# Reshaping a minibinder against 2-keto-4-pentenoate hydratase

Our target is 2-keto-4-pentenoate hydratase from the Rhizobium/Agrobacterium group: MTTIDNSSLAGALFDAMSNGKALDRNTVAPLDVEAAYKVQAEVFQRSGRPLEGLKLSKRADGTYSAPLFSVIRDDRYKYVDGIVLEVELAFTLQSDLPSRGEPWTRQEVVAAIGTVSIGAEFVRSRYEGGAGGIFALGLADSLSNISYAVGPELSRAILEDPAFDSPLKVLGNGATLYDAPSNHQDIDPVAGVIAYANSTPSPLGFLRKGQVVTTGTLCGAVKIAEPARLEILLDGKTFIIEVA

We start from this helical minibinder of 94 residues: MEEISDEEFQYFFRLMRHMLRRLKKKAAQGNKKAKEILDKLEELLYDLMDAEIDSLFNPGKGHYGDHFKDFEDLLEEYLDFMDITEEELEEFLQ

Computed backbone of the complex, before any changes:
């Protein structure tokens, strides 16, 4: 028997976010994507934060989004037990990408991106044991994002390569946590931006100038098991983050 | 198949991404079989990433085995489709 209906889920997730006590996903009534988006939007509204950025997820059946709860430009992040690092490309927009009567081309989307930076996304589910493979639960939980650190600027040449990869290394306290080429799930890290710009926007709306947009990990999921000085080496740049 | 190490997961992650790149090229050329395998592999990759996060929150409660069985079946389908051996595929990852 479930005890949390869809209209109550946003309050429960916001409480979990605020008090750090994860929610039992088995108490949540089934929800669809539309309901998940309503929950996600309400949780974000309760946070009182401005919409500084979006996490985009291009899947086989559509393109999805979540708000980034905390975009930081400091090189410090507070350690939380159970966090996971995802290294990404951070696209900071220099113009809007509103819905319009014809598709945005890749070239036009690239023109709307002002800078590309190393991004470090920190994630931790607000469900005990995660979303259990139930996509709508994860979507309601803003795809587990906690915070997003924007690091050093990378070359814009990255945007011109729809098959971008580059050596990527992550060190934690000097130990290798990842050492392989970057490998974006869409191959083209811009693909999610194009797909979102050309779809019906989520309740978060169209992509706007100044927002940080990210489209997924280059390295899968990297467990951060203890406080660490992280070193992220990508495309000739180094991003150092103190997770303490 | 039971739990796998982080190193094994990263290897399979790289392997699946290599396969995706090859399949996307063929699907873009109109190959329907490539599109079929691609759709299955994309969905499986998303499920595996979700399971990886779950396993980090609850060690030993993840369900990697279910997803890796599905991956092994799909890998066989991929190898047949590409007319290559598993050894040849591993060489591409070197």
């Amino acid at each position: 028997m479930t005890t949390i209906d869809n209209s109550s889920l946003a309050g429960a997730l916001f409480d979990a976010m605020s008090n750090g006590k994860a929610l039992d996903r088995n108490t949540v009534a089934p929800l669809d994507v539309e309901a998940a988006y309503k929950v996600q939007a309400e949780v974000f509204q309760r946070s009182g934060r401005p919409l500084e950025g979006l996490k985009l997820s291009k899947r086989a059946d559509g393109t999805y989004s979540a708000p980034l709860f905390s975009v930081i430009r400091d090189d410090r992040y507070k350690y939380v037990d159970g966090i996971v690092l995802e290294v990404e490309l951070a696209f900071t927009l220099q113009s809007d990408l509103p819905s319009r009567g014809e598709p945005w081309t890749r070239q036009e989307v690239v023109a709307a991106i002002g800078t590309v930076s190393i991004g470090a996304e920190f994630v931790r589910s607000r469900y005990e044991g995660g979303a259990g493979g139930i996509f709508a639960l994860g979507l309601a939980d803003s795809l587990s994002n906690i915070s997003y650190a924007v690091g050093p600027e990378l070359s814009r040449a990255i945007l011109e390569d729809p098959a971008f990869d580059s050596p990527l290394k992550v060190l934690g306290n000097g130990a290798t946590l990842y050492d392989a080429p970057s490998n974006h799930q869409d191959i083209d890290p811009v693909a999610g931006v194009i797909a979102y710009a050309n779809s019906t926007p989520s309740p978060l709306g169209f992509l706007r100038k100044g927002q940080v947009v990210t489209t997924g990990t280059l390295c899968g999921a990297v467990k951060i098991a203890e406080p660490a000085r992280l070193e992220i080496l990508l495309d000739g740049k180094t991003f150092i983050i103190e997770v303490a | 198949m039971e739990e796998i190490s982080d190193e094994e997961f990263q290897y399979f992650f790289r392997l699946m991404r290599h396969m995706l790149r090859r399949l996307k090229k063929k699907a873009a050329q109109g190959n329907k079989k490539a599109k079929e395998i691609l759709d299955k592999l994309e969905e499986l990759l998303y499920d595996l990433m979700d399971a990886e996060i779950d396993s980090l929150f609850n060690p030993g409660k993840g369900h990697y085995g279910d997803h890796f069985k599905d991956f092994e079946d799909l890998l066989e389908e991929y190898l047949d489709f590409m007319d290559i051996t598993e050894e040849e595929l591993e060489e591409f990852l070197q």

The binder rests its first two helices against a site made largely of loops. Helix 1 meets target D165 and the stretch from N183 to I187. Helix 2 runs from target R59 and Q185 toward V84 and a glycine-rich loop around G129.

Every structure here is predicted, and every verdict on binding is computed from those models rather than measured. We compare each candidate with the current lead, the best design so far.

## Q10F

We begin in helix 1, where binder Q10 only grazes target Y178, C219 and A221. With phenylalanine there, the candidate ranks worse. It has no reliable modelled position on the target, so we can only guess that the rigid ring fits poorly.

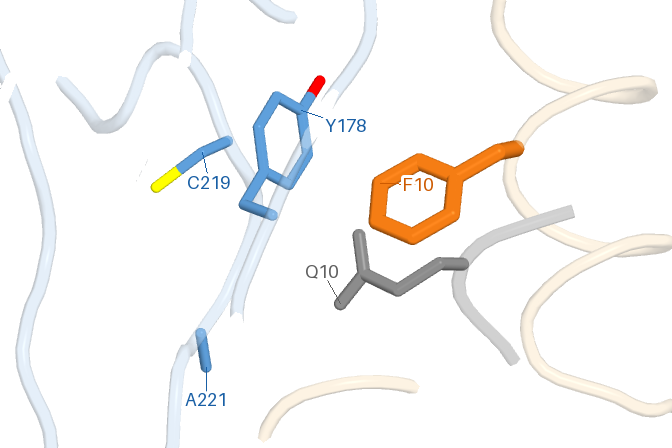
Q10F beside target Y178, C219 and A221, with the old side chain gray, the new one orange and target residues blue. Only one of the repeated predictions is pictured each time, with dashes for its possible hydrogen bonds; the text follows the consensus of the predictions, so the two can differ.

## R17Y and K24P

Binder R17 hydrogen-bonds to the target backbone at N183 and H184, and binder K24 does so at Q185 and D186. Swapping them for tyrosine and proline is predicted to weaken binding. The docking becomes uncertain. Lost hydrogen bonds could be responsible, as could proline's tendency to break helices.

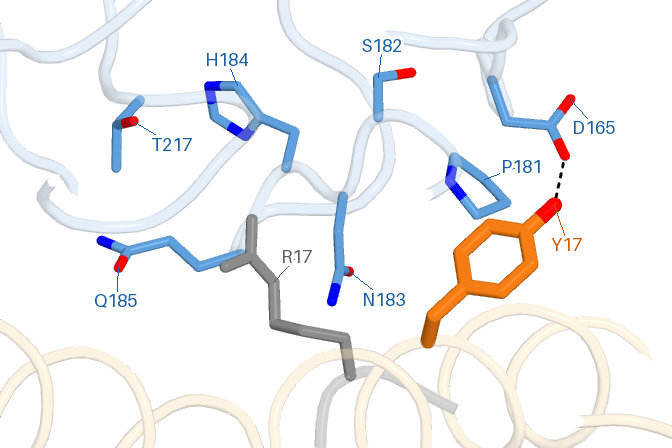
R17Y with target D165, N183, H184 and Q185.

## F13L and L20S

Next, two binder side chains shrink: F13, which lies against target G220, and L20, which brushes target Q185. The pair is predicted to be damaging, and no convincing complex emerges. Reduced hydrophobic surface is a plausible cause, though we cannot separate the changes.

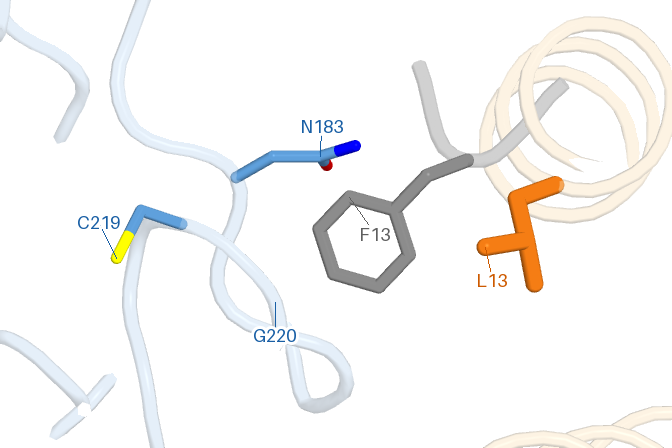
F13L near target N183, C219 and G220.

## F57L

At the end of helix 2, binder F57 nestles against target G82, R124 and S125. Leucine in its place ranks worse. The model cannot settle on a placement, but the result suggests that hydrophobic character alone is insufficient here.

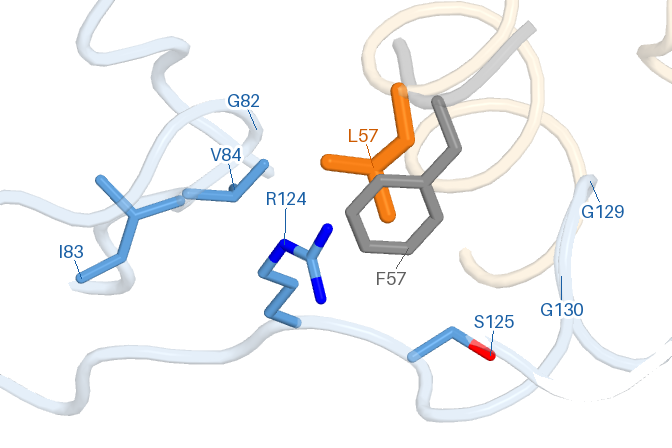
F57L among target G82, V84, R124 and S125.

## E52Q

Binder E52 makes only glancing contact with target A221, and glutamine keeps its shape while removing its charge. This candidate ranks far better and becomes the current lead.

Q52 sits against A221 and hydrogen-bonds to its backbone. The likely reason is that an amide can donate a hydrogen bond to a backbone carbonyl, which a carboxylate cannot. Binder Q10 and R17 also gain bonds to the target backbone, at C219 and F164 respectively.

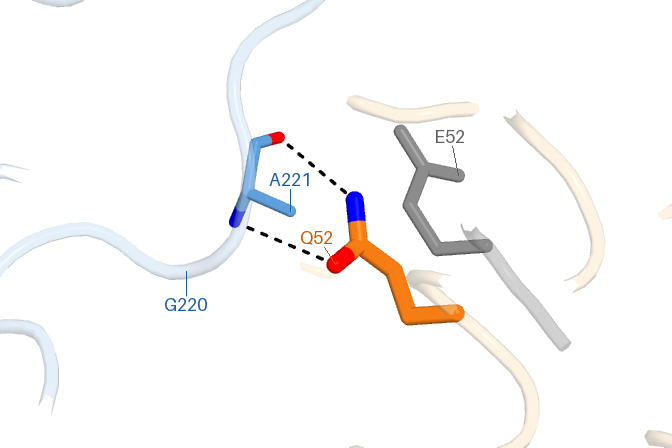
E52Q beside target G220 and A221.

## R14L and F57H

Binder R14 just reaches target N183, while binder F57 now covers target V84, R124, S125, G129 and G130. Introducing leucine and histidine is predicted to weaken binding greatly.

L14 meets target P181, and H57 bonds to the backbone of target G82, but the broad packing of F57 disappears. That loss may be the main cost, although neither change is isolated.

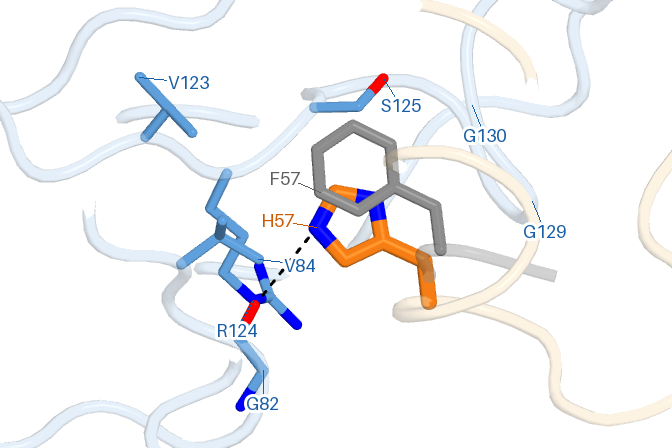
F57H with target G82, V84, R124, S125 and G129.

## R14Q and E91K

Now binder R14, at the fringe of target N183, becomes glutamine, and binder E91, with no lasting target contact, becomes lysine. The combination is predicted to be advantageous, and we carry both changes forward.

Q14 hydrogen-bonds to target Y178 and the P181 backbone while resting on A180, and binder F13 settles against target C219 and G220. K91, in helix 4, stays out of the interface. The shorter amide seems to suit this target strand, but the credit belongs to the pair.

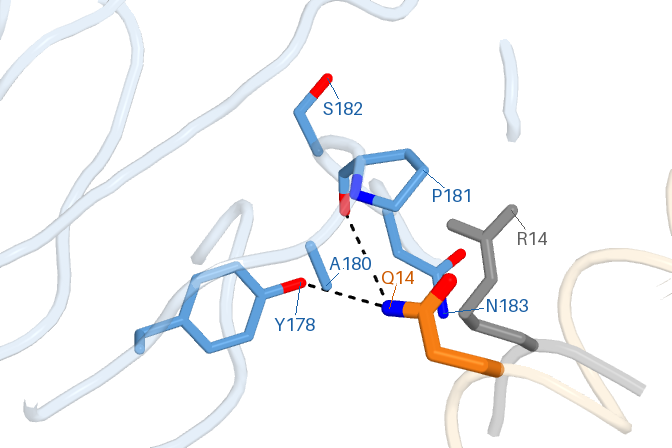
R14Q alongside target Y178, A180, P181 and N183.

## F57L

In this lead, binder F57 still spans target V84, R124, S125, G129 and G130. Leucine here is predicted to be severely damaging.

L57 reaches only target G82 and S125, and binder F13, Q14 and R17 lose hydrogen bonds far away in helix 1. The broad ring may therefore help seat the whole binder.

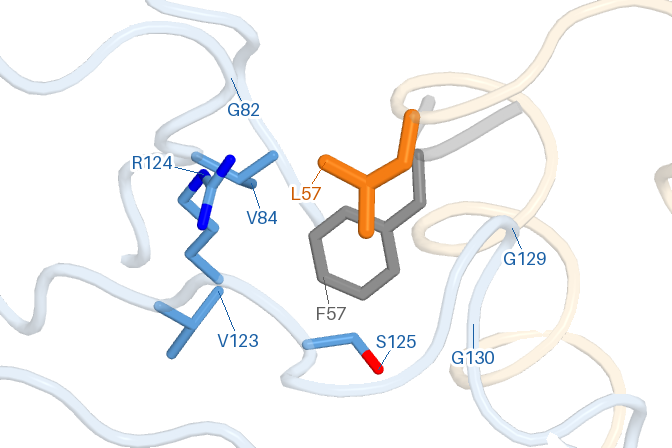
F57L amid target G82, V84, R124, S125, G129 and G130.

## Y46F

Binder Y46 leans on target R59 and Q185 and hydrogen-bonds to D186 and the K58 backbone. Removing its hydroxyl gives a candidate that ranks worse.

F46 keeps the packing but loses those bonds, and the salt bridges from binder D47 and D50 to target R59 vanish. In this lead, the hydroxyl appears to support a polar network.

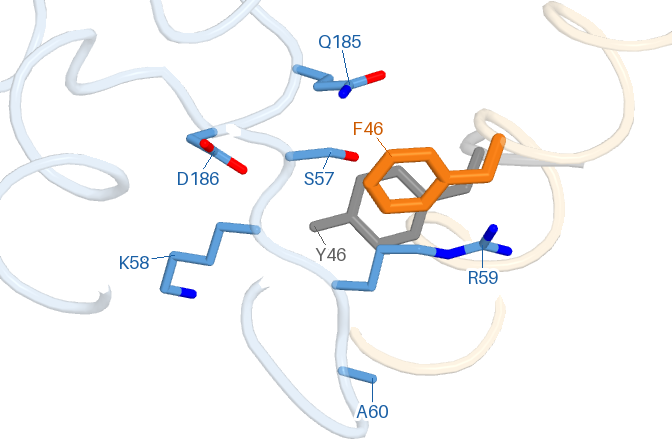
Y46F near target K58, R59, Q185 and D186.

## Y46F and L56Y

The same hydroxyl removal now accompanies tyrosine at binder L56, which touches target V84, A221, V222 and K223. Binding is predicted to weaken.

Y56 bonds to the A221 backbone but gives up V84 and V222, and the polar contacts around binder position 46 are again missing. The new tyrosine apparently cannot offset Y46F.

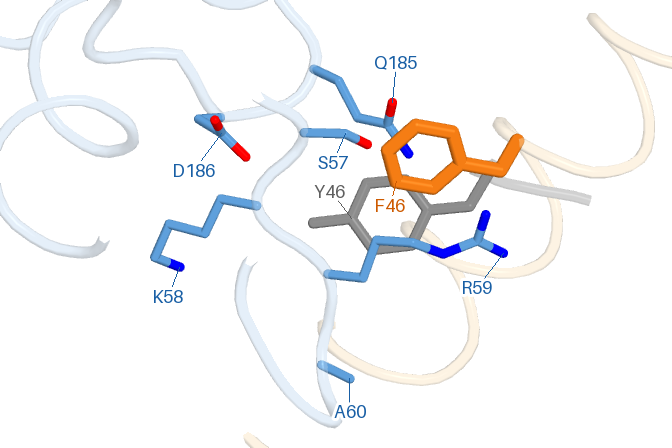
Y46F with target K58, R59, A60, Q185 and D186.

## L56V and F57R

Binder L56 and F57 share target V84, with the leucine extending toward K223 and the ring toward R124. With valine and arginine, the design ranks far worse.

The binder shifts, and V56 touches target G82, V84 and K223. R57 forms a salt bridge with target E128 and bonds to the S125 backbone, but brings its positive charge close to R124. Repulsion and altered packing may outweigh the new bonds.

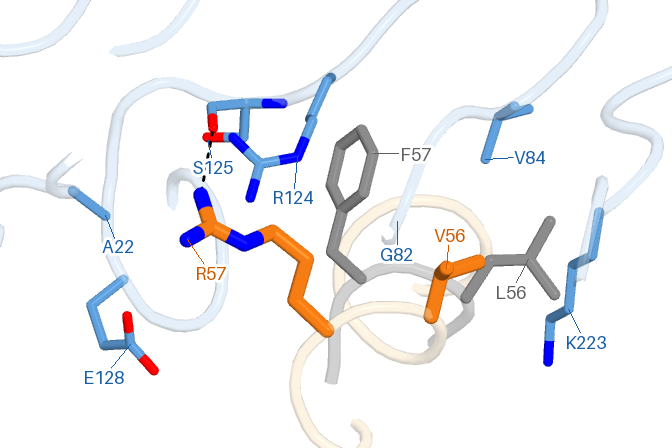
L56V and F57R among target V84, R124, S125, E128 and K223.

## Y46Q and M49S

Binder Y46 and M49 both press against target Q185, and Y46 also contacts target R59 and D186. Making both smaller and polar is predicted to be highly damaging. There is no dependable complex to inspect, but stripping the packing from around Q185 is a reasonable explanation.

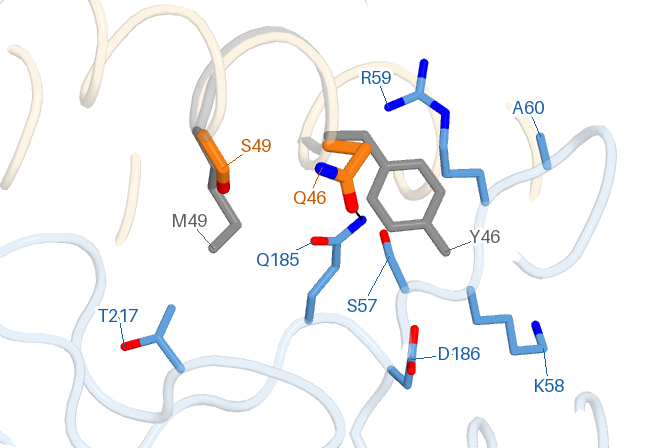
Y46Q and M49S near target R59, Q185, D186 and T217.

## R17M and Q52E

Binder R17 now pairs with target D165, bonds to the S182 backbone and lies along P181 and N183. It becomes methionine, while binder Q52, bonded to target A221, reverts to glutamate. Predicted binding weakens sharply.

M17 touches target N183, Q185 and I187 without replacing arginine's polar bonds, and E52 scarcely reaches A221. Both losses probably matter, and the second agrees with what E52Q shows alone.

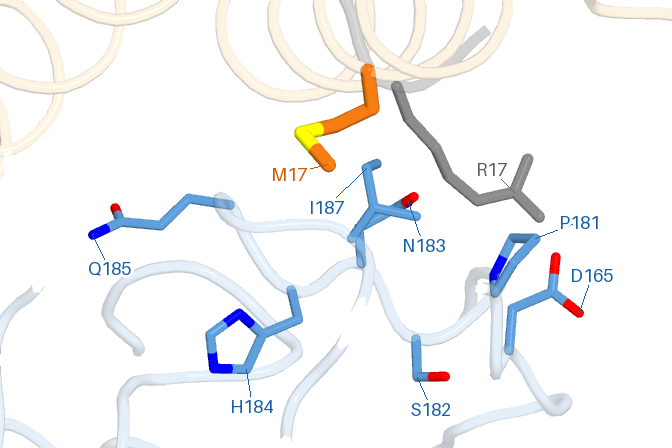
R17M beside target D165, S182, N183, Q185 and I187.

## M49E and L56H

Binder M49, resting on target Q185, becomes glutamate, and binder L56, between target V84 and K223, becomes histidine. This candidate ranks far worse, and its placement is unresolved. Polar groups may be costly at these packing positions, though no contacts are available to confirm it.

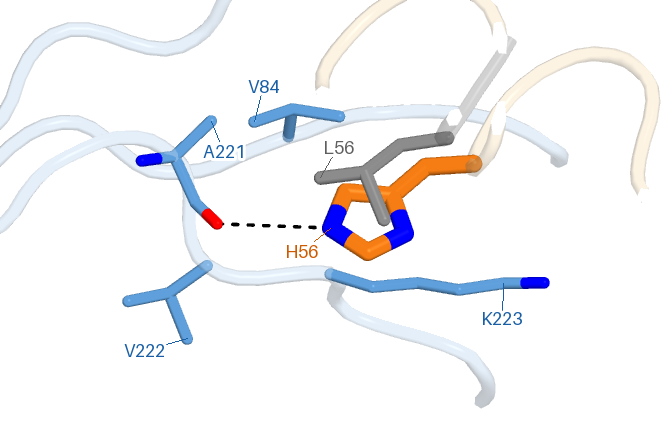
L56H with target V84, A221, V222 and K223.

## E42Q and D66E

Neither binder E42 in helix 2 nor D66 in helix 3 touches the target consistently. Changing them to glutamine and glutamate is predicted to strengthen binding, so both join the current lead.

Q42 hydrogen-bonds to the backbone of target Q185, while E66 remains unengaged. Binder K24 trades its backbone partner from target D186 to P162. A neutral amide may be more welcome than an acid near D186, although the changes are only tested together.

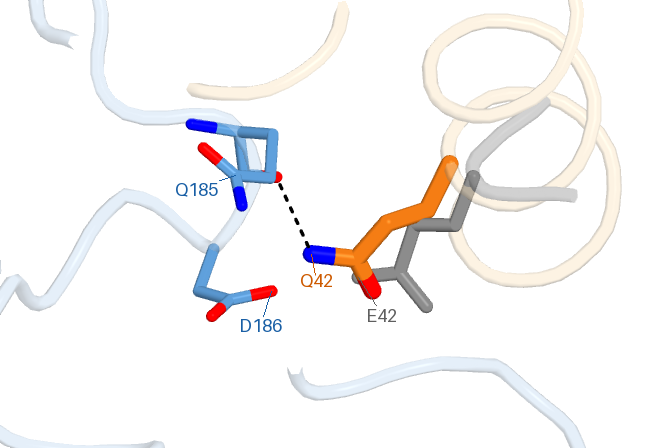
E42Q beside target Q185 and D186.

## Y46F

With Q42 in place, binder Y46 contacts target R59 and Q185 and hydrogen-bonds to D186. This time phenylalanine is predicted to be tolerated: the candidate ranks about the same, and the lead keeps tyrosine.

F46 adds contact with target F135. Binder D50 loses its salt bridge to target R59, but binder E43 and D47 gain their own. That compensation may explain why the hydroxyl is dispensable in this setting.

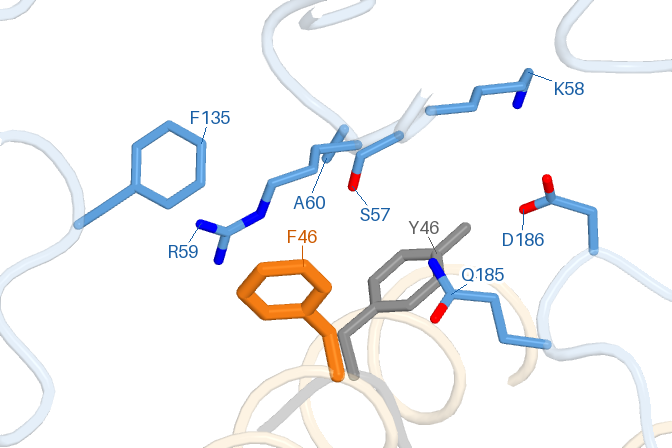
Y46F among target R59, F135, Q185 and D186.

## R17H and L56Y

Here histidine replaces binder R17, the partner of target D165 and S182, and tyrosine replaces binder L56, which rests on target V84, A221 and K223. The result ranks far worse.

Y56 keeps that packing and adds a bond to the A221 backbone. H17 bonds to target N183 but loses D165 and S182, and binder Q14 loses its bond to target P181. Arginine's missing reach and charge are the likelier problem, though we cannot clear L56Y.

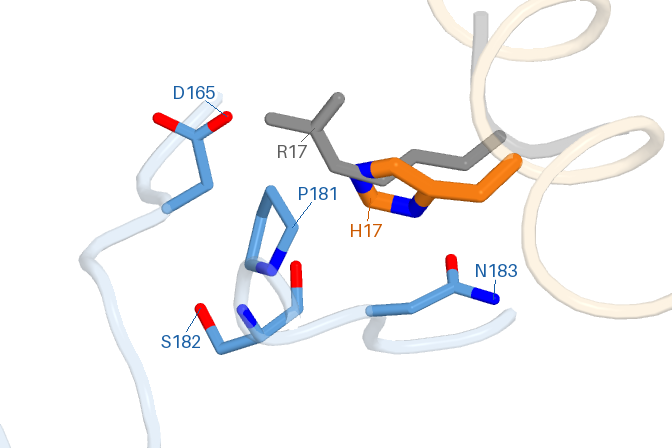
R17H with target D165, P181, S182 and N183.

## R14Q, E42Q, E52Q, D66E and E91K together

The best design carries these five changes, ranks far better than the start and has a confidently predicted interface.

Its sequence is: MEEISDEEFQYFFQLMRHMLRRLKKKAAQGNKKAKEILDKLQELLYDLMDAQIDSLFNPGKGHYGEHFKDFEDLLEEYLDFMDITEEELEKFLQ

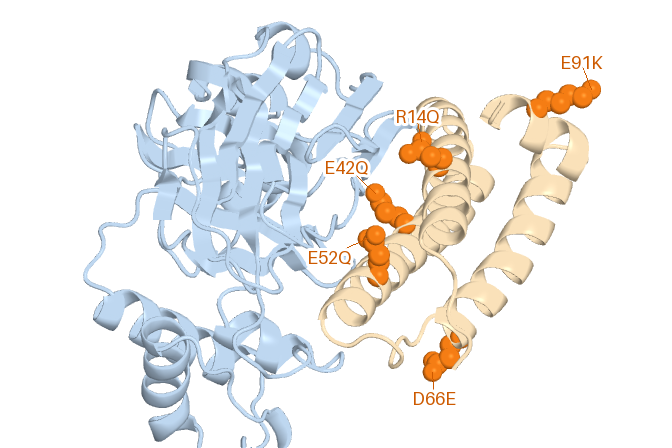
The whole final complex, with the target pale blue, the binder pale orange and side chains that differ from the start as orange spheres.

So what does this target want from a binder? The predictions favor neutral amides that hydrogen-bond to its backbone. The clearest case is binder Q52 at target A221. Binder Q14 at target P181 and Q42 at target Q185 fit the pattern, though each arrives with a second change.

They also favor keeping binder F57 spread across target V84, R124 and the glycine-rich loop. Evidence from paired changes supports a long, positive R17 facing target D165, an aromatic F13, and hydrophobic M49 and L56. Binder position 46 does best with an aromatic ring against target R59 and Q185, and tyrosine is the safer choice.

The models argue against a bulky ring at binder position 10, an acid at 52, polar replacements at 49, and a smaller or positive side chain at 57. Here, new hydrogen bonds tend to be favored when the existing packing and the salt bridge to target D165 survive.